The binder covers a surface of a bacterial peptidase A2 domain-containing protein that is made of an exposed strand edge, a hydrophobic patch between that strand and a helix, and several nearby arginines. The binder is a 63-residue minibinder. All structures and outcomes described here come from computation, not measurement.

Target sequence: MRIDGQWLVCDDGVIRPVISGEIQAANGSWEKSEFLVDTGADRTVFSAATLARLGLQPSVVHGGLSGVGGMASAVIVDTRMRLTREGAGKVVFRGQYAAVTELEALDISVLGRDITGLFAVIVDQLHDVVCLLGQRHRYRIEQD

Starting binder: DLVFNPIPFITDDGDLYFVYQSMYDEDDDEDSEILAQAEDPEGNLYRLTFTKNGKLLSRVRLN

A model of the two together, with the target as the first chain:
């Protein structure tokens, strides 16, 4: 199984490794979203703009997410995500995900190791490659 | 502090696991395999594969 992403030119002119996907909203519809591939993130974190579109009831327990810039206010939501695999099929994930509640805390949602830890991850800016490889895939590092 | 509540799952053999994350292919039918990250009550970490009906197919200890 292979899930392809892209090196996206963002509004600030910075090129970032991104995977497009969908998050299930409270009404059952699938909301399109983009995720920064961040191997330094333990968990997937939705931006506040993304959280607002979902209409989900967050967990009663409040907390913070820590980072280089300090703590950000966050909640937990229980939902499904899905990513597109080769052949246009969907891979569905079910779990609990963090979401920041303040717009300035995250510009783009982050795909963390709670998802990417199920795959081999290739982030290769030189060759314009972003992908996740399932457990039945193999790769070899070769030099020409 | 964020508190995550993993989903309890009891295998057909009666073993208890707490599932943190599961994944399946939407095109798969009723016999499709669900891949899960889970722990047992003792905190041992596993990668599980099971059917949508809860039959355990494989178990790999990660720690």
């Amino acid at each position: 199984m292979r899930i392809d992403g892209q090196w996206l030119v963002c509004d600030d002119g910075v090129i970032r490794p991104v995977i497009s996907g969908e998050i299930q909203a409270a009404n059952g519809s699938w909301e399109k979203s983009e995720f920064l591939v961040d191997t330094g993130a333990d968990r997937t974190v939705f931006s506040a703009a993304t959280l607002a579109r979902l209409g989900l009831q967050p967990s009663v327990v409040h907390g913070g997410l820590s980072g280089v810039g300090g703590m950000a206010s966050a909640v937990i939501v229980d939902t499904r995500m899905r990513l597109t695999r080769e052949g246009a099929g969907k891979v569905v994930f079910r779990g609990q995900y963090a979401a920041v509640t303040e717009l300035e805390a995250l510009d783009i949602s982050v795909l963390g190791r709670d998802i990417t830890g199920l795959f081999a991850v290739i982030v290769d800016q030189l060759h314009d490659v972003v992908c996740l490889l399932g457990q039945r895939h193999r790769y070899r590092i070769e030099q020409d | 502090d964020l508190v995550f509540n993993p989903i309890p799952f009891i295998t057909d053999d009666g073993d208890l696991y707490f599932v943190y994350q599961s994944m399946y292919d939407e095109d798969d039918d009723e016999d499709s395999e669900i891949l899960a990250q889970a722990e047992d009550p003792e905190g041992n970490l596993y990668r599980l594969t099971f059917t949508k009906n809860g039959k355990l197919l494989s178990r790999v200890r990660l720690n």

Each step mutates the best design so far and is compared with it. Mutations are always in the binder, and the residues they contact are the target's.

Problem: The binder's Asn5 makes a backbone hydrogen bond to the target's Gln96, while Thr11 has no lasting contact. What does N5G/T11I do?

Solution: Predicted affinity falls, and the complex can no longer be modelled with confidence. Glycine may loosen the loop that holds the hydrogen bond, but the two mutations cannot be separated. The starting design stays.

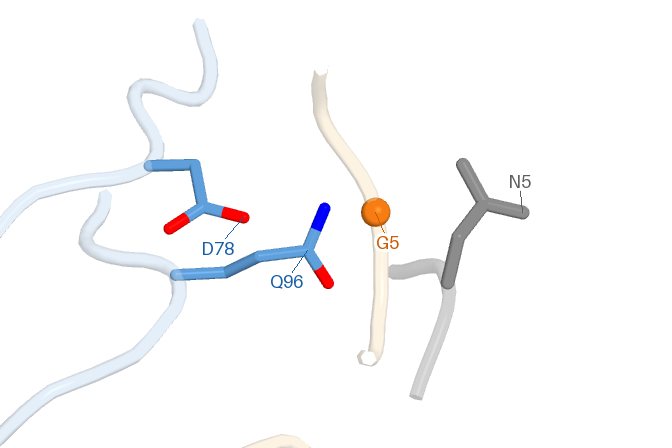
N5G near the target's Asp78 and Gln96, with the old side chain gray, the new one orange and target residues blue. Each close-up shows one of several predicted models, with close polar atoms joined by dashes; the text follows the consensus of the predictions, so the two can differ.

Problem: Met23 nestles among the target's Val91, Phe93, Leu118 and Phe119, and Gln37 rests on Leu118. How does M23F/Q37M fare?

Solution: Computed binding goes down, leaving no reliable pose, and the pair is dropped. A rigid ring may fit this patch less well than flexible methionine, though Q37M could also be responsible.

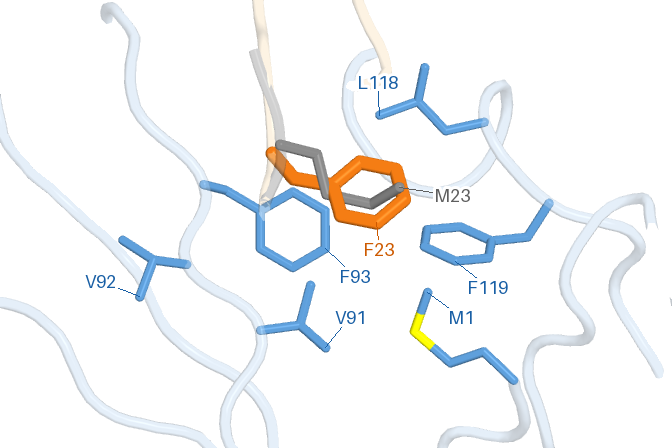
M23F with the target's Val91, Phe93, Leu118 and Phe119.

Problem: Gln21 hydrogen-bonds to the target's Tyr97 and the backbone of Arg94, Ser22 pairs backbone to backbone with Arg94, and Met23 occupies the hydrophobic patch. What follows from Q21D/S22V/M23I?

Solution: Predicted binding is greatly reduced, and the binder's placement becomes uncertain. Aspartate may bring an unwelcome charge near the target's Asp114, and isoleucine may lack methionine's reach. None of the three is kept.

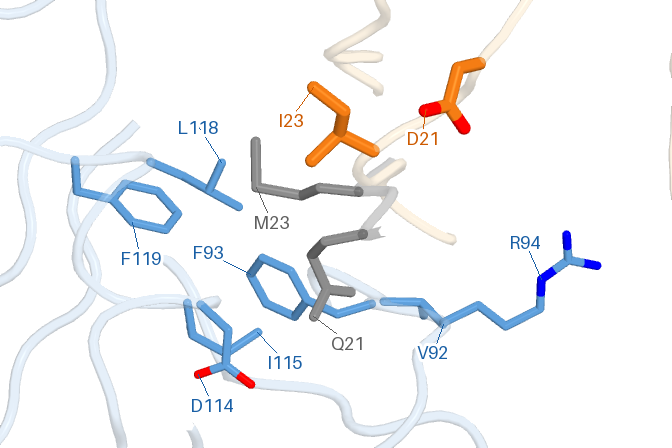
Q21D and M23I near the target's Phe93, Asp114, Ile115 and Leu118.

Problem: Ile7 only grazes the target's Arg94, Ser22 pairs with its backbone, and Tyr24 both pairs with and lies against Val92. What is the effect of I7F/S22N/Y24F?

Solution: The combination is predicted to be harmful and is discarded. No dependable structure shows why, although asparagine is a poor strand former and might weaken the pairing.

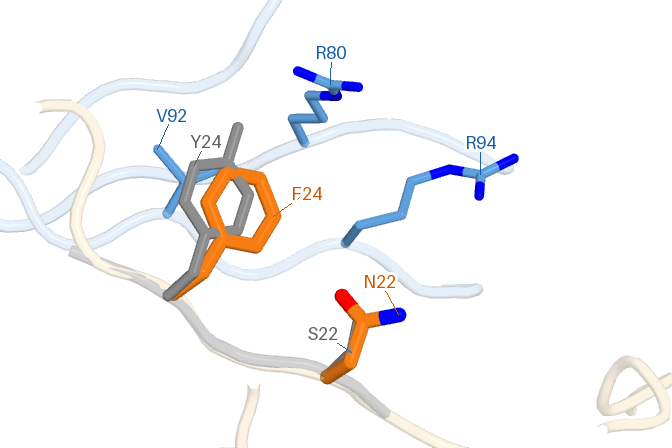
S22N and Y24F beside the target's Arg80, Val92 and Arg94.

Problem: Next to Tyr24 on the target's Val92, the binder's Glu26 forms a salt bridge with Arg82, pairs with the Lys90 backbone and touches Lys90 and Val92. What happens with Y24T/E26F?

Solution: Predicted affinity falls, with no trustworthy pose, so both are set aside. Losing the ring over Val92 or the charge facing Arg82 could explain it.

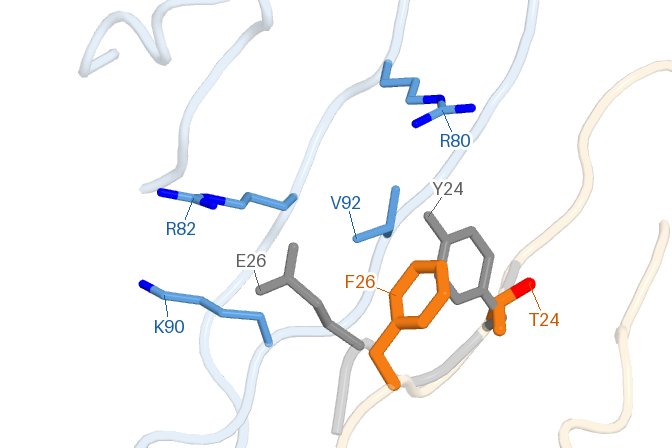
Y24T and E26F with the target's Arg80, Arg82, Lys90 and Val92.

Problem: Phe4 lies against the target's Arg43, Ile76 and Gln96, Gln21 bonds to Arg94 and Tyr97, and Met23 sits in the hydrophobic patch. Where does F4I/Q21R/M23N lead?

Solution: Computed binding goes down sharply, and no convincing complex emerges. Polar asparagine among hydrophobic side chains is a plausible cause, but it is not tested alone. The starting design remains.

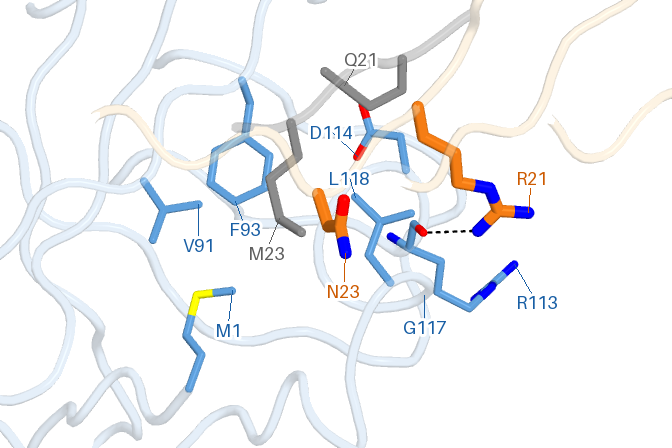
Q21R and M23N near the target's Val91, Phe93, Asp114 and Leu118.

Problem: Ile7 makes only glancing contact with the target's Arg94. What does I7V do by itself?

Solution: Predicted binding is essentially unchanged, and the mutation is not adopted here. Val7 has no steady partner, and the binder's Leu2 loses touch with the target's Val75. Neither contact seems to matter much.

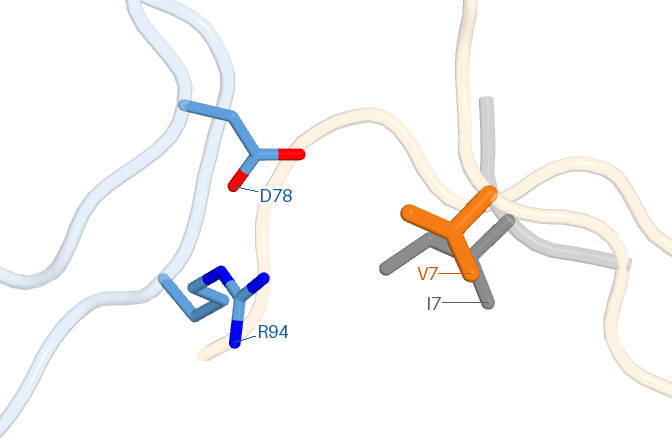
I7V near the target's Asp78 and Arg94.

Problem: Glu26 faces the target's Arg82 in a salt bridge and also contacts Lys90 and Val92. What comes of E26K?

Solution: This single mutation is predicted to be harmful and is not kept. The pose is uncertain, but lysine cannot make the salt bridge and is probably repelled by Arg82 and Lys90.

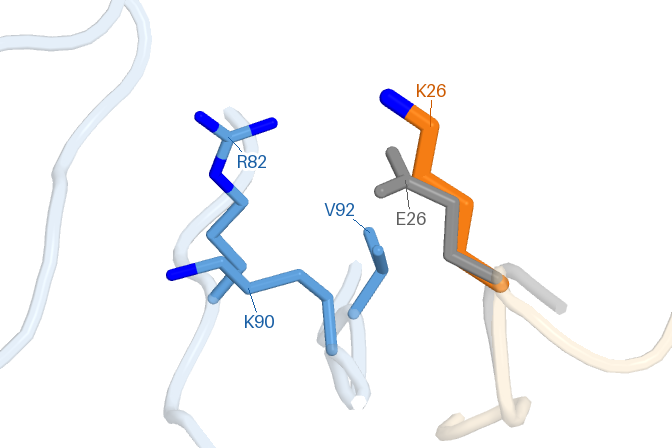
E26K with the target's Arg82, Lys90 and Val92.

Problem: Ile7 brushes the target's Arg94, Gln21 hydrogen-bonds to Arg94 and Tyr97, and Leu35 leans on Leu118. How does I7V/Q21L/L35I fare?

Solution: Predicted affinity rises, making this the best design so far. Leu21 trades hydrogen bonds for packing against the target's Phe93, Tyr97 and Ile115, and Tyr24 gains a hydrogen bond to Arg80. Ile35 now only skims Leu118, and Val7 has no steady contact. Since I7V alone is neutral, better coverage of the hydrophobic patch by Leu21 is a likely explanation, though L35I may contribute.

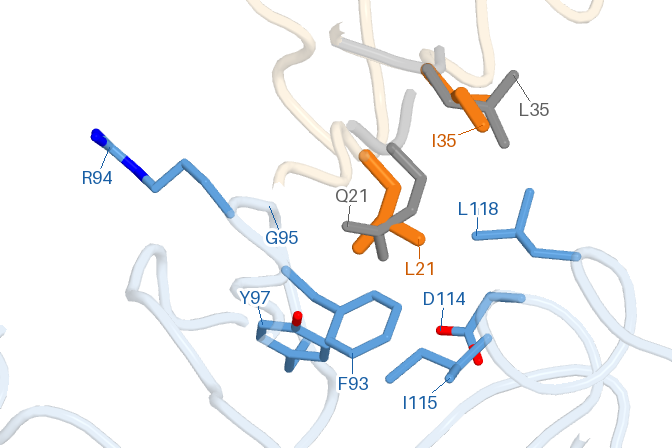
Q21L and L35I with the target's Phe93, Tyr97, Ile115 and Leu118.

Problem: Ser22 holds the target's Arg94 through a backbone hydrogen bond. What is the effect of S22A?

Solution: The swap is predicted to be harmless but brings no gain, so serine stays. Ala22 makes the same backbone bond, suggesting that the hydroxyl adds little.

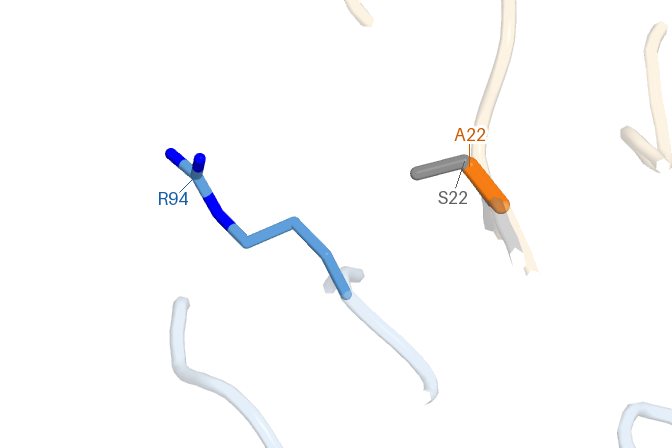
S22A beside the target's Arg94.

Problem: Phe4 touches the target's Arg43, Ile76 and Gln96, while Ser22 meets Arg94 through its backbone. What happens with F4V/S22W?

Solution: Computed binding goes up, and both mutations are carried forward. Val4 touches only Gln96, whereas Trp22 keeps the backbone bond and adds side-chain packing on Arg94. A broad aromatic ring suits arginine's long, flat-tipped side chain and may supply the gain, although this step alone cannot show that.

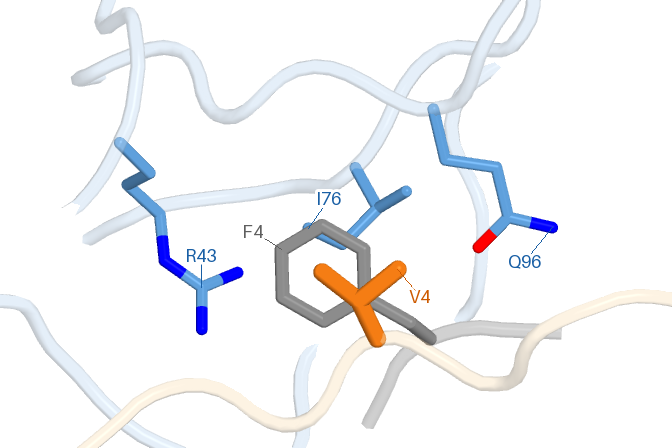
F4V with the target's Arg43, Ile76 and Gln96.

Problem: The binder's Gln37 rests on the target's Leu118. What does Q37I do?

Solution: Predicted binding is improved, and Ile37 joins the best design so far. It contacts the same leucine, while Leu21 loses contact with the target's Tyr97. Isoleucine is probably a better partner for Leu118 than a polar amide, and its branched shape also suits a strand.

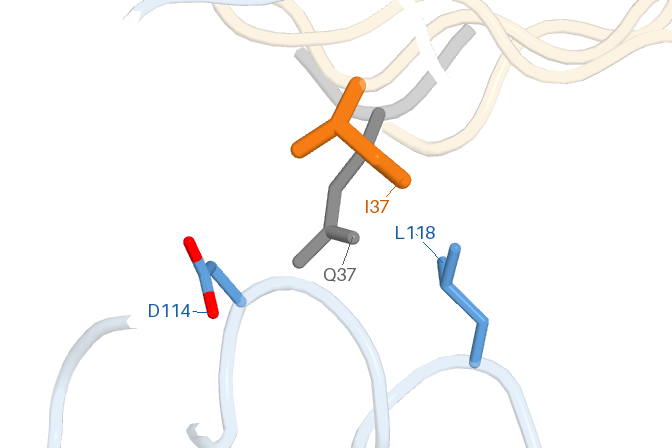
Q37I near the target's Asp114 and Leu118.

Problem: Val4 sits against the target's Gln96. What follows from V4L?

Solution: Predicted affinity holds about level, so valine stays. Leu4 contacts Ile76 instead, and the binder's Glu33 picks up a salt bridge with the target's Arg136, with no evident net benefit.

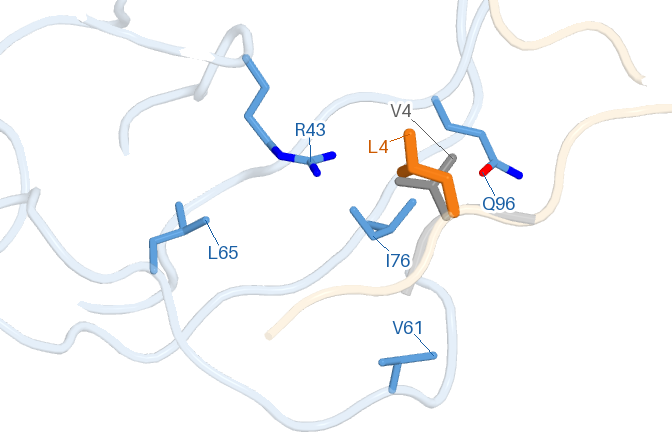
V4L among the target's Arg43, Leu65, Ile76 and Gln96.

Problem: With Val4 still touching the target's Gln96, what comes of restoring the original residue through V4F?

Solution: Computed binding hardly moves, and the mutation is not taken up. Phe4 again reaches Arg43 and Ile76 as well as Gln96. Position 4 therefore seems tolerant of hydrophobic size, which points to S22W as the useful part of F4V/S22W.

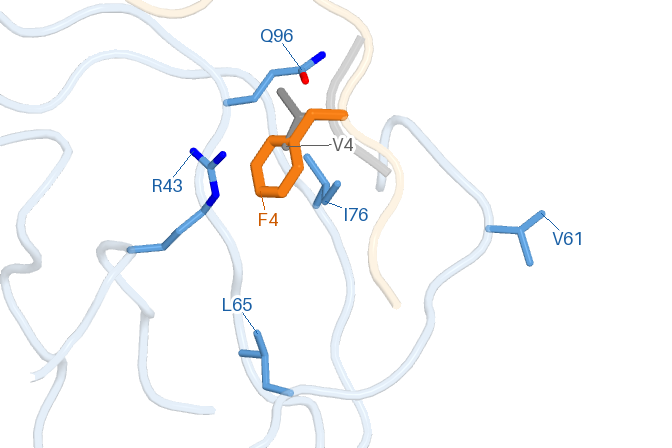
V4F among the target's Arg43, Leu65, Ile76 and Gln96.

Problem: Trp22 pairs with the backbone of the target's Arg94, and Asp25 forms a salt bridge with Arg85. How does W22A/D25P fare?

Solution: Predicted affinity falls steeply, no credible pose remains, and the pair is discarded. It removes both a large ring and a charge, and proline may distort the pairing strand. This step cannot divide the loss between the two.

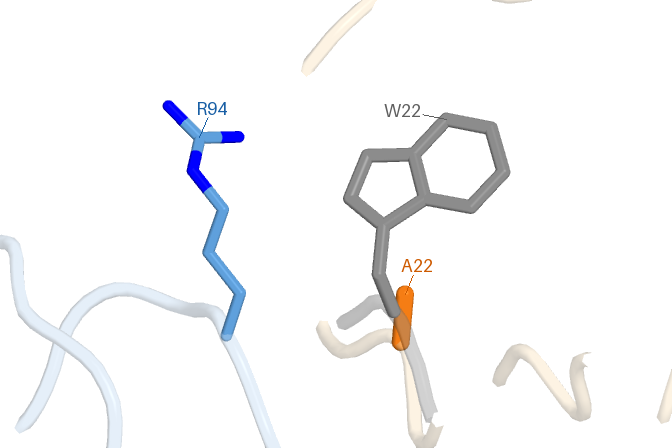
W22A beside the target's Arg94.

Problem: Val4 contacts the target's Gln96, and Asp25 pairs its charge with Arg85. What is the effect of V4F/D25P?

Solution: Predicted binding is reduced, so neither is kept. Phe4 regains its earlier contacts and Glu33 bridges to the target's Arg136, but Pro25 loses the Arg85 salt bridge and only brushes Lys90 and Val91. Because V4F alone is neutral, D25P is the likely cause, through lost charge, a strained strand or both.

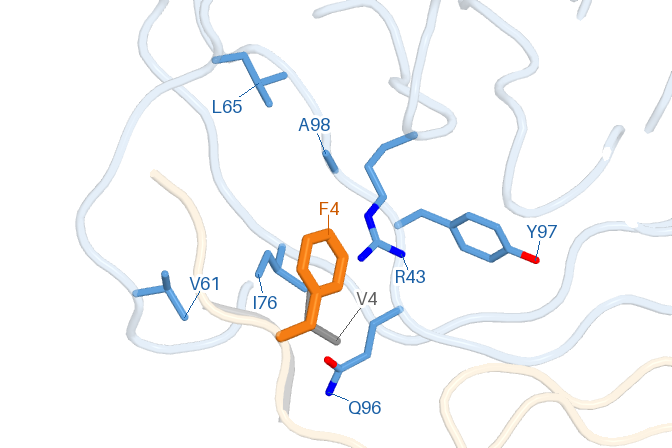
V4F with the target's Arg43, Ile76, Gln96 and Ala98.

Problem: Val4 lies on the target's Gln96, and Trp22 is backbone-bonded to Arg94. Where does V4F/W22A lead?

Solution: Computed binding goes down, and the best design so far stands. Phe4 touches Arg43, Ile76 and Gln96, Ala22 preserves the backbone bond, and Leu21 returns to the target's Tyr97. Comparison with V4F alone assigns the loss to W22A. The listed contacts do not explain it, but tryptophan may shield the paired strands or steady the binder in a way that serine and alanine cannot.

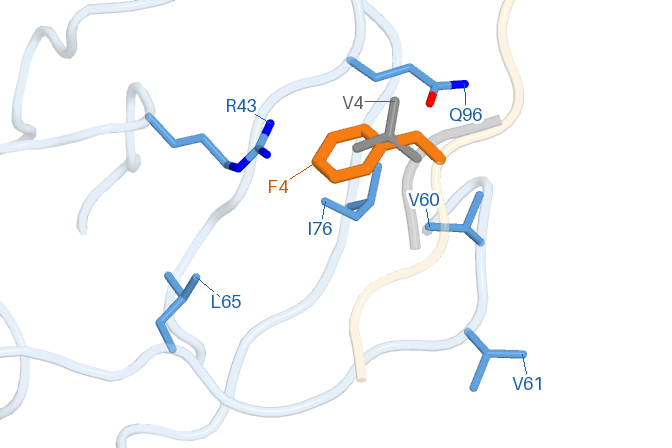
V4F near the target's Arg43, Val61, Ile76 and Gln96.

Problem: Leu2 touches the target's Leu65, Ala74 and Ile76. Tyr24 hydrogen-bonds to Arg80 and Glu26 bridges to Arg82, while both pair with the target's strand. What happens with L2F/Y24F/E26M?

Solution: The combination is predicted to be very harmful and is dropped. Phe2 spreads onto the target's Arg43, Val61, Gly64 and Ala98, Glu33 bridges to Arg136, and the backbone pairing survives. However, the Arg80 hydrogen bond and Arg82 salt bridge vanish, Leu21 leaves Phe93, and Met23 loses contact with the target's Met1. Extra packing at the loop apparently cannot offset these losses, though no one mutation can be singled out.

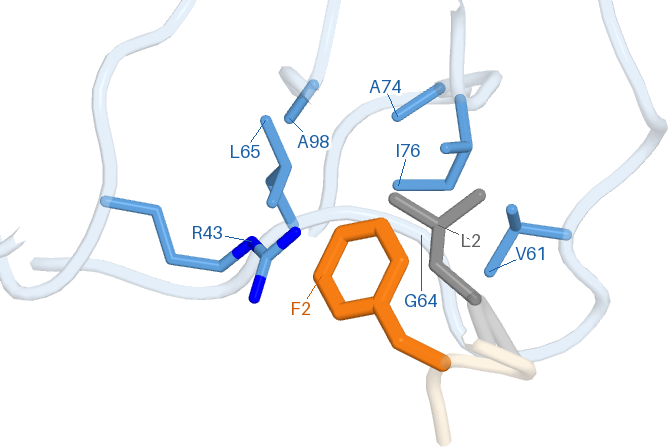
L2F with the target's Arg43, Val61, Leu65, Ala74 and Ile76.

The overall best design is the one reached with Q37I, carrying F4V/I7V/Q21L/S22W/L35I/Q37I. Its predicted binding is greatly improved over the start, and its interface is modelled with confidence.

Final binder: DLVVNPVPFITDDGDLYFVYLWMYDEDDDEDSEIIAIAEDPEGNLYRLTFTKNGKLLSRVRLN

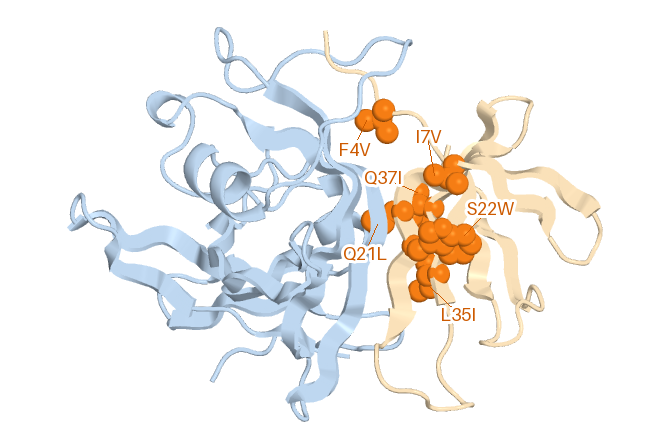
The final complex, with the target pale blue, the binder pale orange and side chains that differ from the start as orange spheres.

For this target, the predictions favor a binder strand whose positions 22 and 24, together with loop position 26, pair with the backbone of the target's Arg94, Val92 and Lys90. Tryptophan is preferred at 22 over serine or alanine. The patch formed by the target's Val91, Phe93, Ile115, Leu118 and Phe119 appears to want aliphatic side chains: leucine at 21, methionine at 23 and isoleucine at 37. Of these, only Ile37 is tested alone, and every replacement of Met23 comes within a combination that lowers predicted affinity.

Toward the target's arginines, the predictions favor keeping the binder's acidic Asp25 and Asp27 by Arg85, Glu26 by Arg82, and the Tyr24 hydroxyl by Arg80, although Asp27 is never varied and Tyr24 never alone. The binder's Leu2 and Asn5 hold its N-terminal loop against the target, while position 4 accepts valine, leucine or phenylalanine about equally. The predictions argue against lysine at 26 and proline at 25 and, less directly, against charged or polar replacements at 21 and 23. They also caution against adding contacts elsewhere at the expense of those along the paired strand.